Nanobody variants against a DUF3597 domain

A leucine set between two aspartates in a loop is the most distinctive residue of this site on a DUF3597 domain-containing protein from Pseudomonadota. Helices supply further leucines, lysines and glutamates. All structures and binding effects here come from computation, not measurement.

Target sequence: MDVVGKLEDLAARHPEKLNWKTSIVDLLKLLDLDSSPQARKELAGELGCPPEKMGDSAQMNTWLHKAVLQKLAENGGNVPPELLH

Starting nanobody: EVQLLESGGGLVQPGGSLRLSCAASGFFFDLYYMSWVRQAPGKGPEWVSGISRVGDYTYYADSVKGRFTISRDNSKNTLYLQMNSLRAEDTAVYYCARSSSSSGGREIDYRGQGTLVTVSS

Folding the sequences together gives this model.
């Protein structure tokens, strides 16, 4: 099963409508990860967010959303061909 | 669905060693802190050890520091616990656990069925 198919399946089953393709908070909720502001900051740092983006929530969140999707594309349990469209 | 399957438990003499493994599936393993939690007969669960997403930070309960080593292989979706210098008080069911946050792996949202470790002469 590819990563896109898995995430769409998870989203279809989630009791809340999650805009995971555009929202980092919703993507993290879909993945059962802590989506709080502090947790996002910690995750961004762990994934290598540039320091200049860490001080602005909007810039950090935009970077983090892409970084998490890229990580899923690289290291998911399935080959993730389509997640970043 | 999240699945965590522990193995490697068994009977061992005091002072002996065991290596526990946990096969993870149903989630993106390398995005999570992972932990070992144990439960001795008649007692509540005790957090034993945690490991960061990439494995660069490890955390231990004082009762196991210097004797246990947590590690992970993200290419195999596998978590490990090397247990050395085992004592009778280490006897417990050991659970592989997933954490939803980075609090040293202490905030558990899923755990497996467990593997029994018995330390007895």
């Amino acid at each position: 099963m590819d990563v896109v198919g898995k995430l769409e399946d998870l989203a279809a089953r989630h009791p809340e409508k999650l805009n995971w393709k555009t929202s980092i908070v919703d993507l993290l909720k879909l993945l059962d990860l802590d989506s709080s502001p502090q947790a996002r900051k910690e995750l961004a740092g762990e994934l290598g967010c540039p320091p200049e983006k860490m001080g602005d929530s909007a810039q950090m969140n935009t970077w983090l959303h892409k970084a998490v999707l890229q990580k899923l594309a690289e290291n998911g349990g399935n080959v993730p061909p389509e997640l970043l469209h | 669905e999240v699945q965590l399957l522990e193995s490697g438990g068994g009977l061992v003499q005091p002072g002996g060693s065991l290596r526990l493994s946990c096969a993870a599936s149903g989630f993106f393993f390398d995005l999570y802190y992972m932990s070992w939690v144990r439960q001795a007969p008649g007692k509540g669960p005790e957090w034993v050890s945690g490991i960061s997403r990439v494995g660069d930070y490890t955390y231990y309960a004082d009762s196991v520091k210097g004797r246990f080593t947590i590690s992970r292989d993200n290419s195999k979706n596998t978590l490990y616990l090397q247990m050395n210098s085992l004592r009778a008080e280490d006897t417990a069911v050991y659970y592989c656990a997933r954490s939803s946050s980075s609090s040293g792996g202490r905030e558990i949202d899923y755990r497996g069925q467990g593997t029994l470790v018995t330390v007895s002469s």

Numbering runs sequentially along each chain, without an antibody scheme. Residues belong to the nanobody unless marked as the target's. Each variant is compared with the parent sequence, meaning the best design so far.

1. The starting design has no reliable pose, so Tyr32 in CDR1 and Tyr110 in CDR3 have no assignable contacts. What is Tyr32Leu/Tyr110Glu likely to do to binding? Prediction: Likely diminish it. The pose stays uncertain, leaving no contacts to explain the loss.

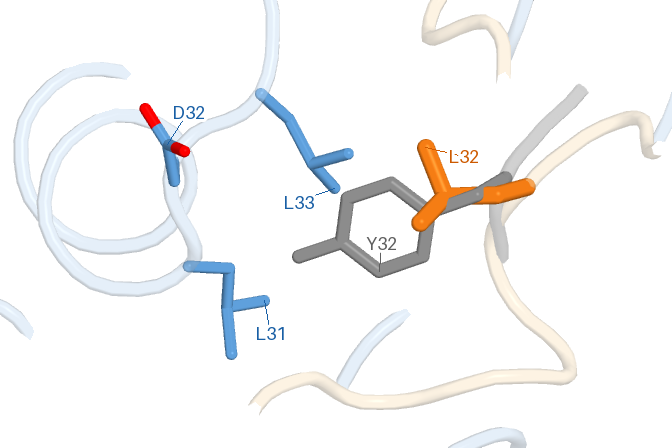
Tyr32Leu near target Leu31, Asp32 and Leu33, with the old side chain gray, the new orange and target residues blue. Each close-up shows one of several predicted models, with close polar atoms joined by dashes; the description keeps to bonds found in a majority of the models.

2. Suppose the budget covers only variants that improve binding. Does Tyr32Phe, in the same unplaced parent, qualify? Prediction: It qualifies; modelled binding goes up, and this becomes the parent sequence. Phe32 rests against target Asp32 and Leu33. Removing the hydroxyl probably lets the ring settle there without burying a polar group.

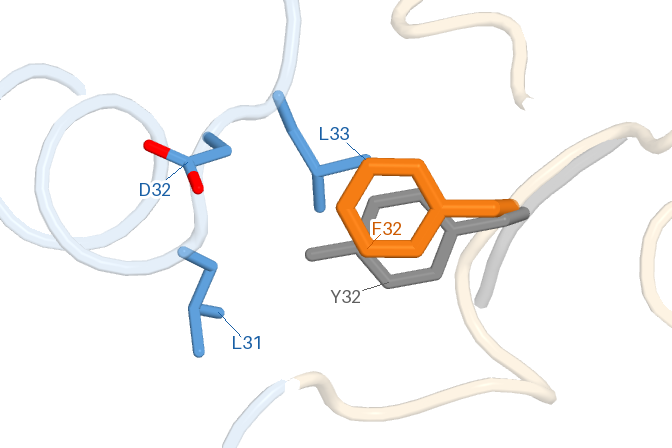
Tyr32Phe near target Leu31, Asp32 and Leu33.

3. Ser100 in CDR3 shares a backbone-to-backbone hydrogen bond with target Asp34. Does Ser100Asn compromise recognition? Prediction: No, computed recognition is about the same, and the parent stays. Asn100 only grazes the target loop, and packing is lost at binder positions 31, 33 and 101. The contacts do not explain this tolerance.

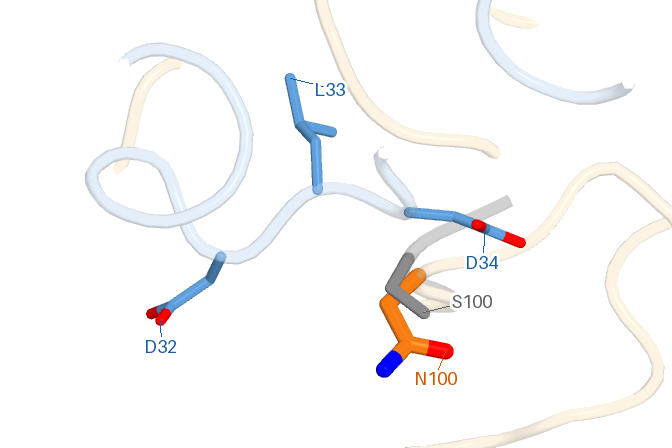
Ser100Asn beside target Asp32, Leu33 and Asp34.

4. In CDR1, Leu31 touches target Leu33, Lys71 and Leu72, while Tyr33 packs against and hydrogen-bonds to target Glu46. Does Leu31Trp/Tyr33Phe lose or gain affinity? Prediction: It loses much of its expected affinity and has no dependable pose. Tryptophan's bulk, the missing hydroxyl or both could be responsible.

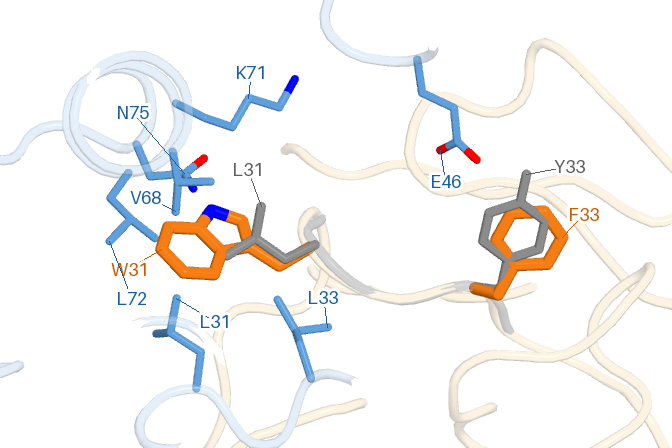
Leu31Trp/Tyr33Phe laid onto the parent's pose, near target Leu33, Glu46, Lys71 and Leu72.

5. Val54 in CDR2 just brushes target Lys71. What is Val54Gln likely to do to binding? Prediction: Likely nothing, so valine stays. Glutamine makes equally little contact, suggesting a peripheral position.

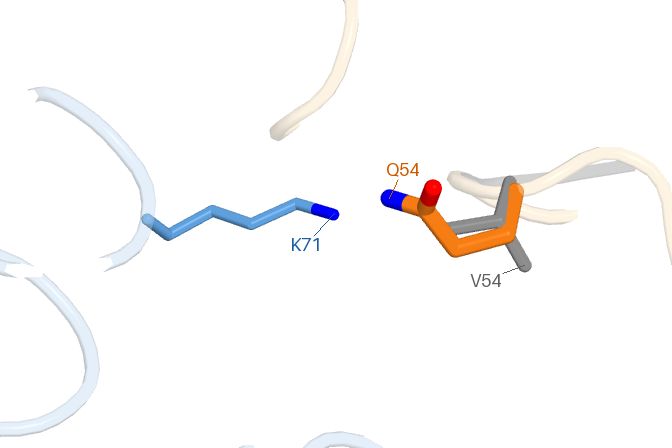
Val54Gln beside target Lys71.

6. Arg53 in CDR2 lies against target Leu43 and forms a salt bridge with target Glu46, while Ser100 bonds to the target backbone. Does Arg53Asp/Ser100Ile merit a place in the budget? Prediction: It doesn't; modelled binding falls sharply, with no settled pose. Aspartate may repel the glutamate, though isoleucine could also contribute.

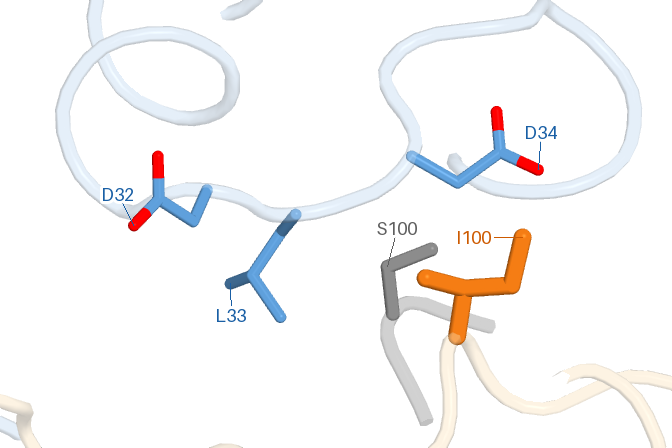
Ser100Ile laid onto the parent's pose, beside target Asp32, Leu33 and Asp34.

7. In CDR1, Phe28 contacts target Lys6, Leu31 and Leu72, and Asp30 hydrogen-bonds to target Asn75. Does Phe28Met/Asp30Tyr compromise recognition? Prediction: No, computed recognition is essentially unaffected, and the parent stays. Met28 keeps the same partners, and Tyr30 lies against target Leu72 and Asn75. Among other shifts, Ser102 moves its hydrogen bond from target Glu42 to Glu46. The mutations may each be neutral or may offset one another.

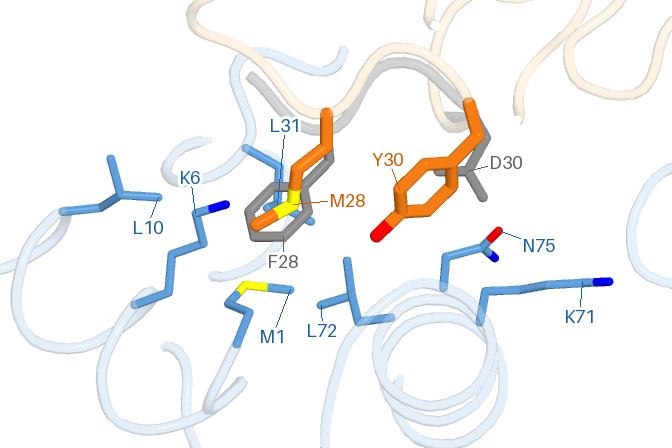
Phe28Met/Asp30Tyr near target Lys6, Leu31, Leu72 and Asn75.

8. Asp30 still bonds to target Asn75, and Leu31 touches target Leu33, Lys71 and Leu72. Does Asp30Phe/Leu31Met lose or gain affinity? Prediction: It gains predicted affinity, and both mutations are carried forward. Phe30 covers target Lys71, Leu72 and Asn75, Met31 touches target Leu33 and Lys71, and Phe28 now reaches target Leu7. Broader nonpolar contact with the helices plausibly helps, but neither mutation can be credited alone.

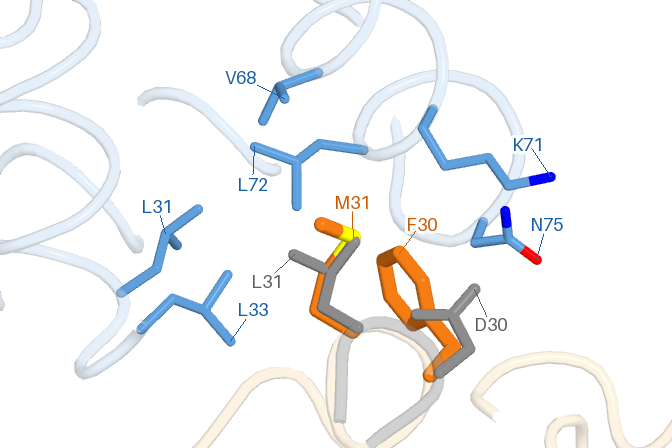
Asp30Phe/Leu31Met near target Leu33, Lys71, Leu72 and Asn75.

9. Phe32 rests on target Asp32 and Leu33, and Arg98 in CDR3 forms a salt bridge with that aspartate. What is Phe32Ala/Arg98Lys likely to do to binding? Prediction: Likely diminish it greatly. No reliable pose emerges. Alanine removes the ring, and lysine, although positive, may not reproduce arginine's reach and geometry.

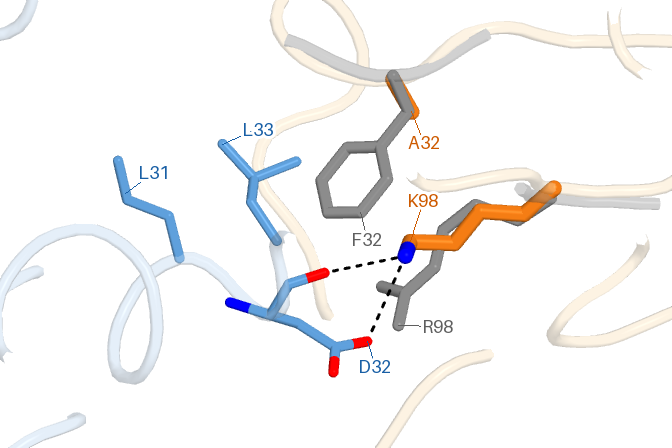
Phe32Ala/Arg98Lys near target Leu31, Asp32 and Leu33.

10. Arg53 pairs with target Glu46, while Ser101 in CDR3 hardly meets target Asp34. Does Arg53Gly/Ser101Phe qualify as an improvement? Prediction: It doesn't; computed binding drops steeply and the pose becomes uncertain. Losing the salt bridge is a plausible cause, as is forcing a bulky ring beside the acidic loop.

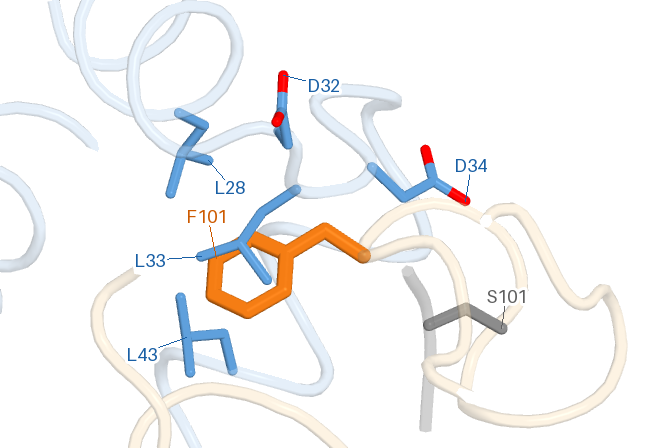
Ser101Phe laid onto the parent's pose, near target Leu33, Asp34 and Leu43.

11. Phe30 covers target Lys71, Leu72 and Asn75, and Phe32 sits on the target loop. Does Phe30Tyr/Phe32Val compromise recognition? Prediction: Yes, modelled recognition is severely compromised, without a trustworthy pose. Short, branched valine may fail to fill the ring's place, although its effect is not isolated.

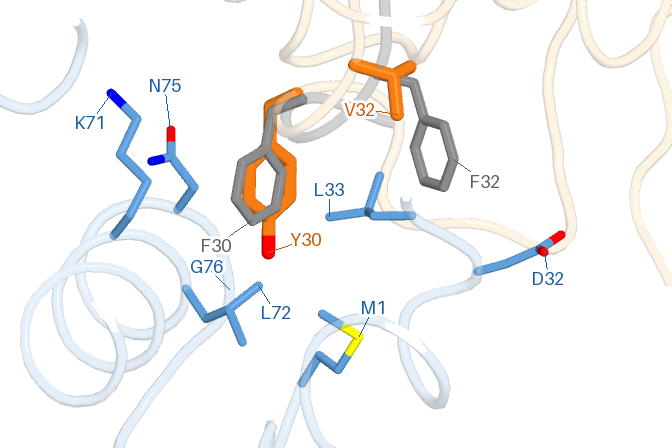
Phe30Tyr/Phe32Val near target Asp32, Leu33, Leu72 and Asn75.

12. Met31 touches target Leu33 and Lys71, and Ser101 skims target Asp34. Does Met31Leu/Ser101Asp lose or gain affinity? Prediction: It loses predicted affinity. The restored leucine contacts target Leu31 and Leu33, Asp101 finds no lasting partner, and Ser100 loses its backbone bond. Repulsion between Asp101 and target Asp34 may displace CDR3, though the leucine could share the blame.

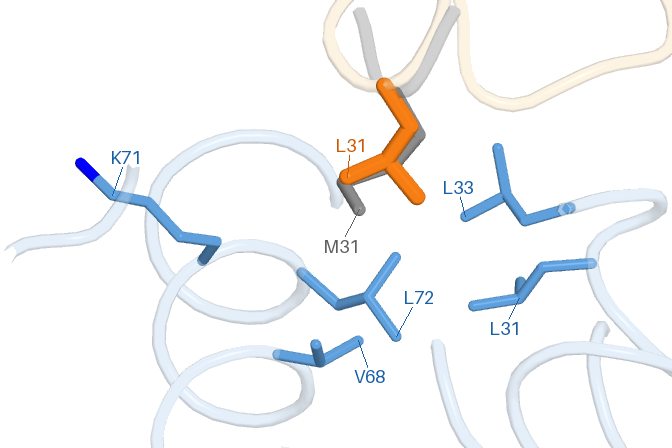
Met31Leu near target Leu31, Leu33 and Lys71.

13. Phe32 contacts target Asp32 and Leu33, while Ser102 in CDR3 hydrogen-bonds to target Glu42. What is Phe32Tyr/Ser102Tyr likely to do to binding? Prediction: Likely diminish it greatly. The nanobody can no longer be placed reliably. Undoing variant 2 probably hurts, and a large ring at 102 may add crowding.

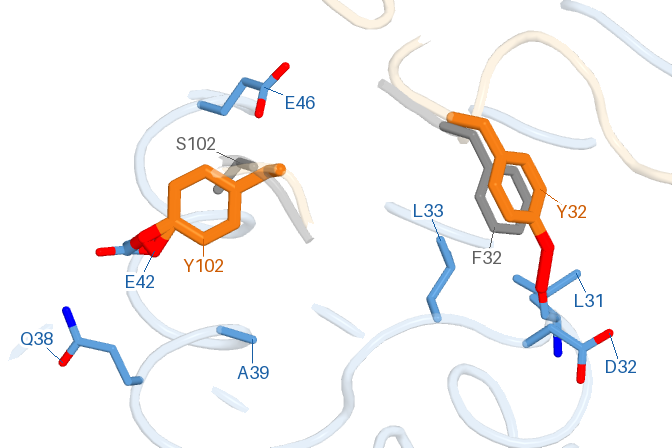
Phe32Tyr/Ser102Tyr near target Asp32, Leu33, Glu42 and Glu46.

14. Arg98 forms its salt bridge with target Asp32. Does Arg98Tyr earn a share of the budget? Prediction: It doesn't; expected binding goes far down, and no clear pose remains. This single mutation isolates the importance of Arg98, probably because a neutral ring cannot replace the charge pair.

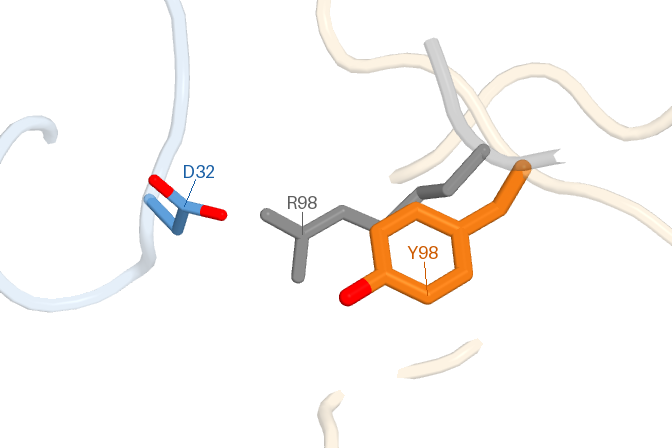
Arg98Tyr beside target Asp32.

15. Phe32 leans on target Asp32 and Leu33, and Ser100 bonds to the backbone of target Asp34. Does Phe32Tyr/Ser100Val compromise recognition? Prediction: Yes, computed recognition suffers badly, leaving the pose unresolved. The returning hydroxyl is again suspect, and branched valine might disturb the backbone pairing.

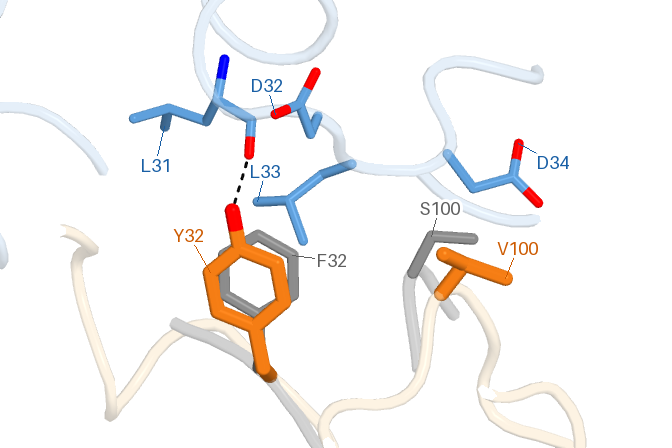
Phe32Tyr/Ser100Val near target Asp32, Leu33 and Asp34.

16. Phe30 lies across target Lys71, Leu72 and Asn75, while Val54 grazes that lysine. Does Phe30His/Val54Tyr lose or gain affinity? Prediction: It loses a great deal of modelled affinity and has no convincing pose. Histidine may be too polar for this patch, or tyrosine too large for its edge.

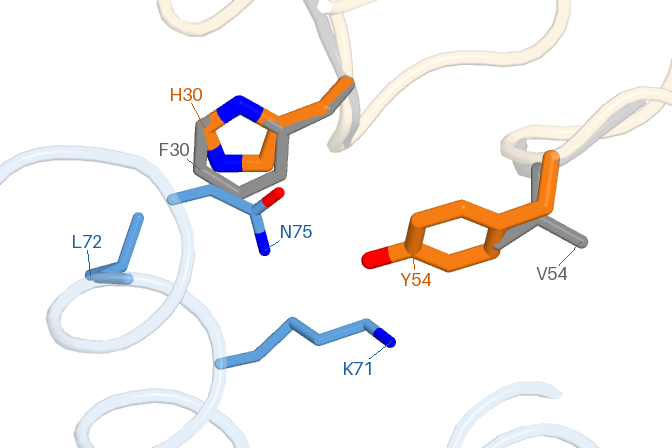
Phe30His/Val54Tyr laid onto the parent's pose, near target Lys71, Leu72 and Asn75.

17. Phe30 has those same helix contacts, and Ser101 scarcely reaches target Asp34. What is Phe30Tyr/Ser101Asn likely to do to binding? Prediction: Likely enhance it greatly, and both mutations are kept. Tyr30 rests on target Leu72 and Asn75, Asn101 packs against and hydrogen-bonds to target Asp34, and Ser102 gains packing with target Glu42. The neutral amide plausibly reaches an aspartate that serine could not engage, though tyrosine's share is not separated.

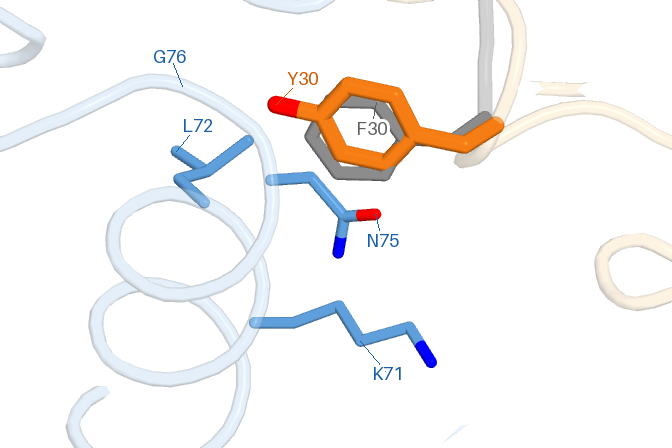
Phe30Tyr near target Lys71, Leu72, Asn75 and Gly76.

Variant 17 is the best design overall. It carries Asp30Tyr/Leu31Met/Tyr32Phe/Ser101Asn, has a confidently modelled interface and is predicted to bind far better than the start.

Final sequence: EVQLLESGGGLVQPGGSLRLSCAASGFFFYMFYMSWVRQAPGKGPEWVSGISRVGDYTYYADSVKGRFTISRDNSKNTLYLQMNSLRAEDTAVYYCARSSNSSGGREIDYRGQGTLVTVSS

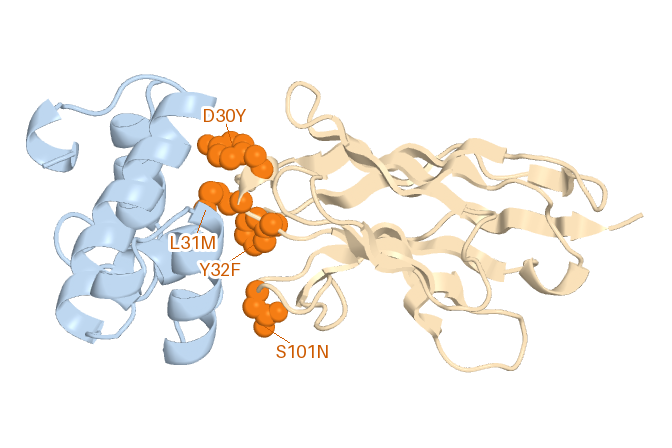
The whole final complex, target pale blue and binder pale orange, with side chains that differ from the start as orange spheres.

Against this target, the predictions favor a largely hydrophobic CDR1 spread over the leucine-rich surface. That means phenylalanine at 28, phenylalanine or tyrosine at 30, methionine at 31 and, most clearly, phenylalanine at 32 against target Asp32 and Leu33.

For the target's acids, they favor positive charges and hydrogen-bond donors: Arg98 for target Asp32, and Arg53, Tyr33 and Ser102 for target Glu46. Target Asp34 is held by Asn101 and the backbone of Ser100.

The predictions argue against tyrosine at 32 or 98. On the weaker evidence of paired mutations, they also disfavor nonaromatic residues at 32, tryptophan at 31, loss of Arg53, β-branched residues at 100 and aspartates facing the target's acids.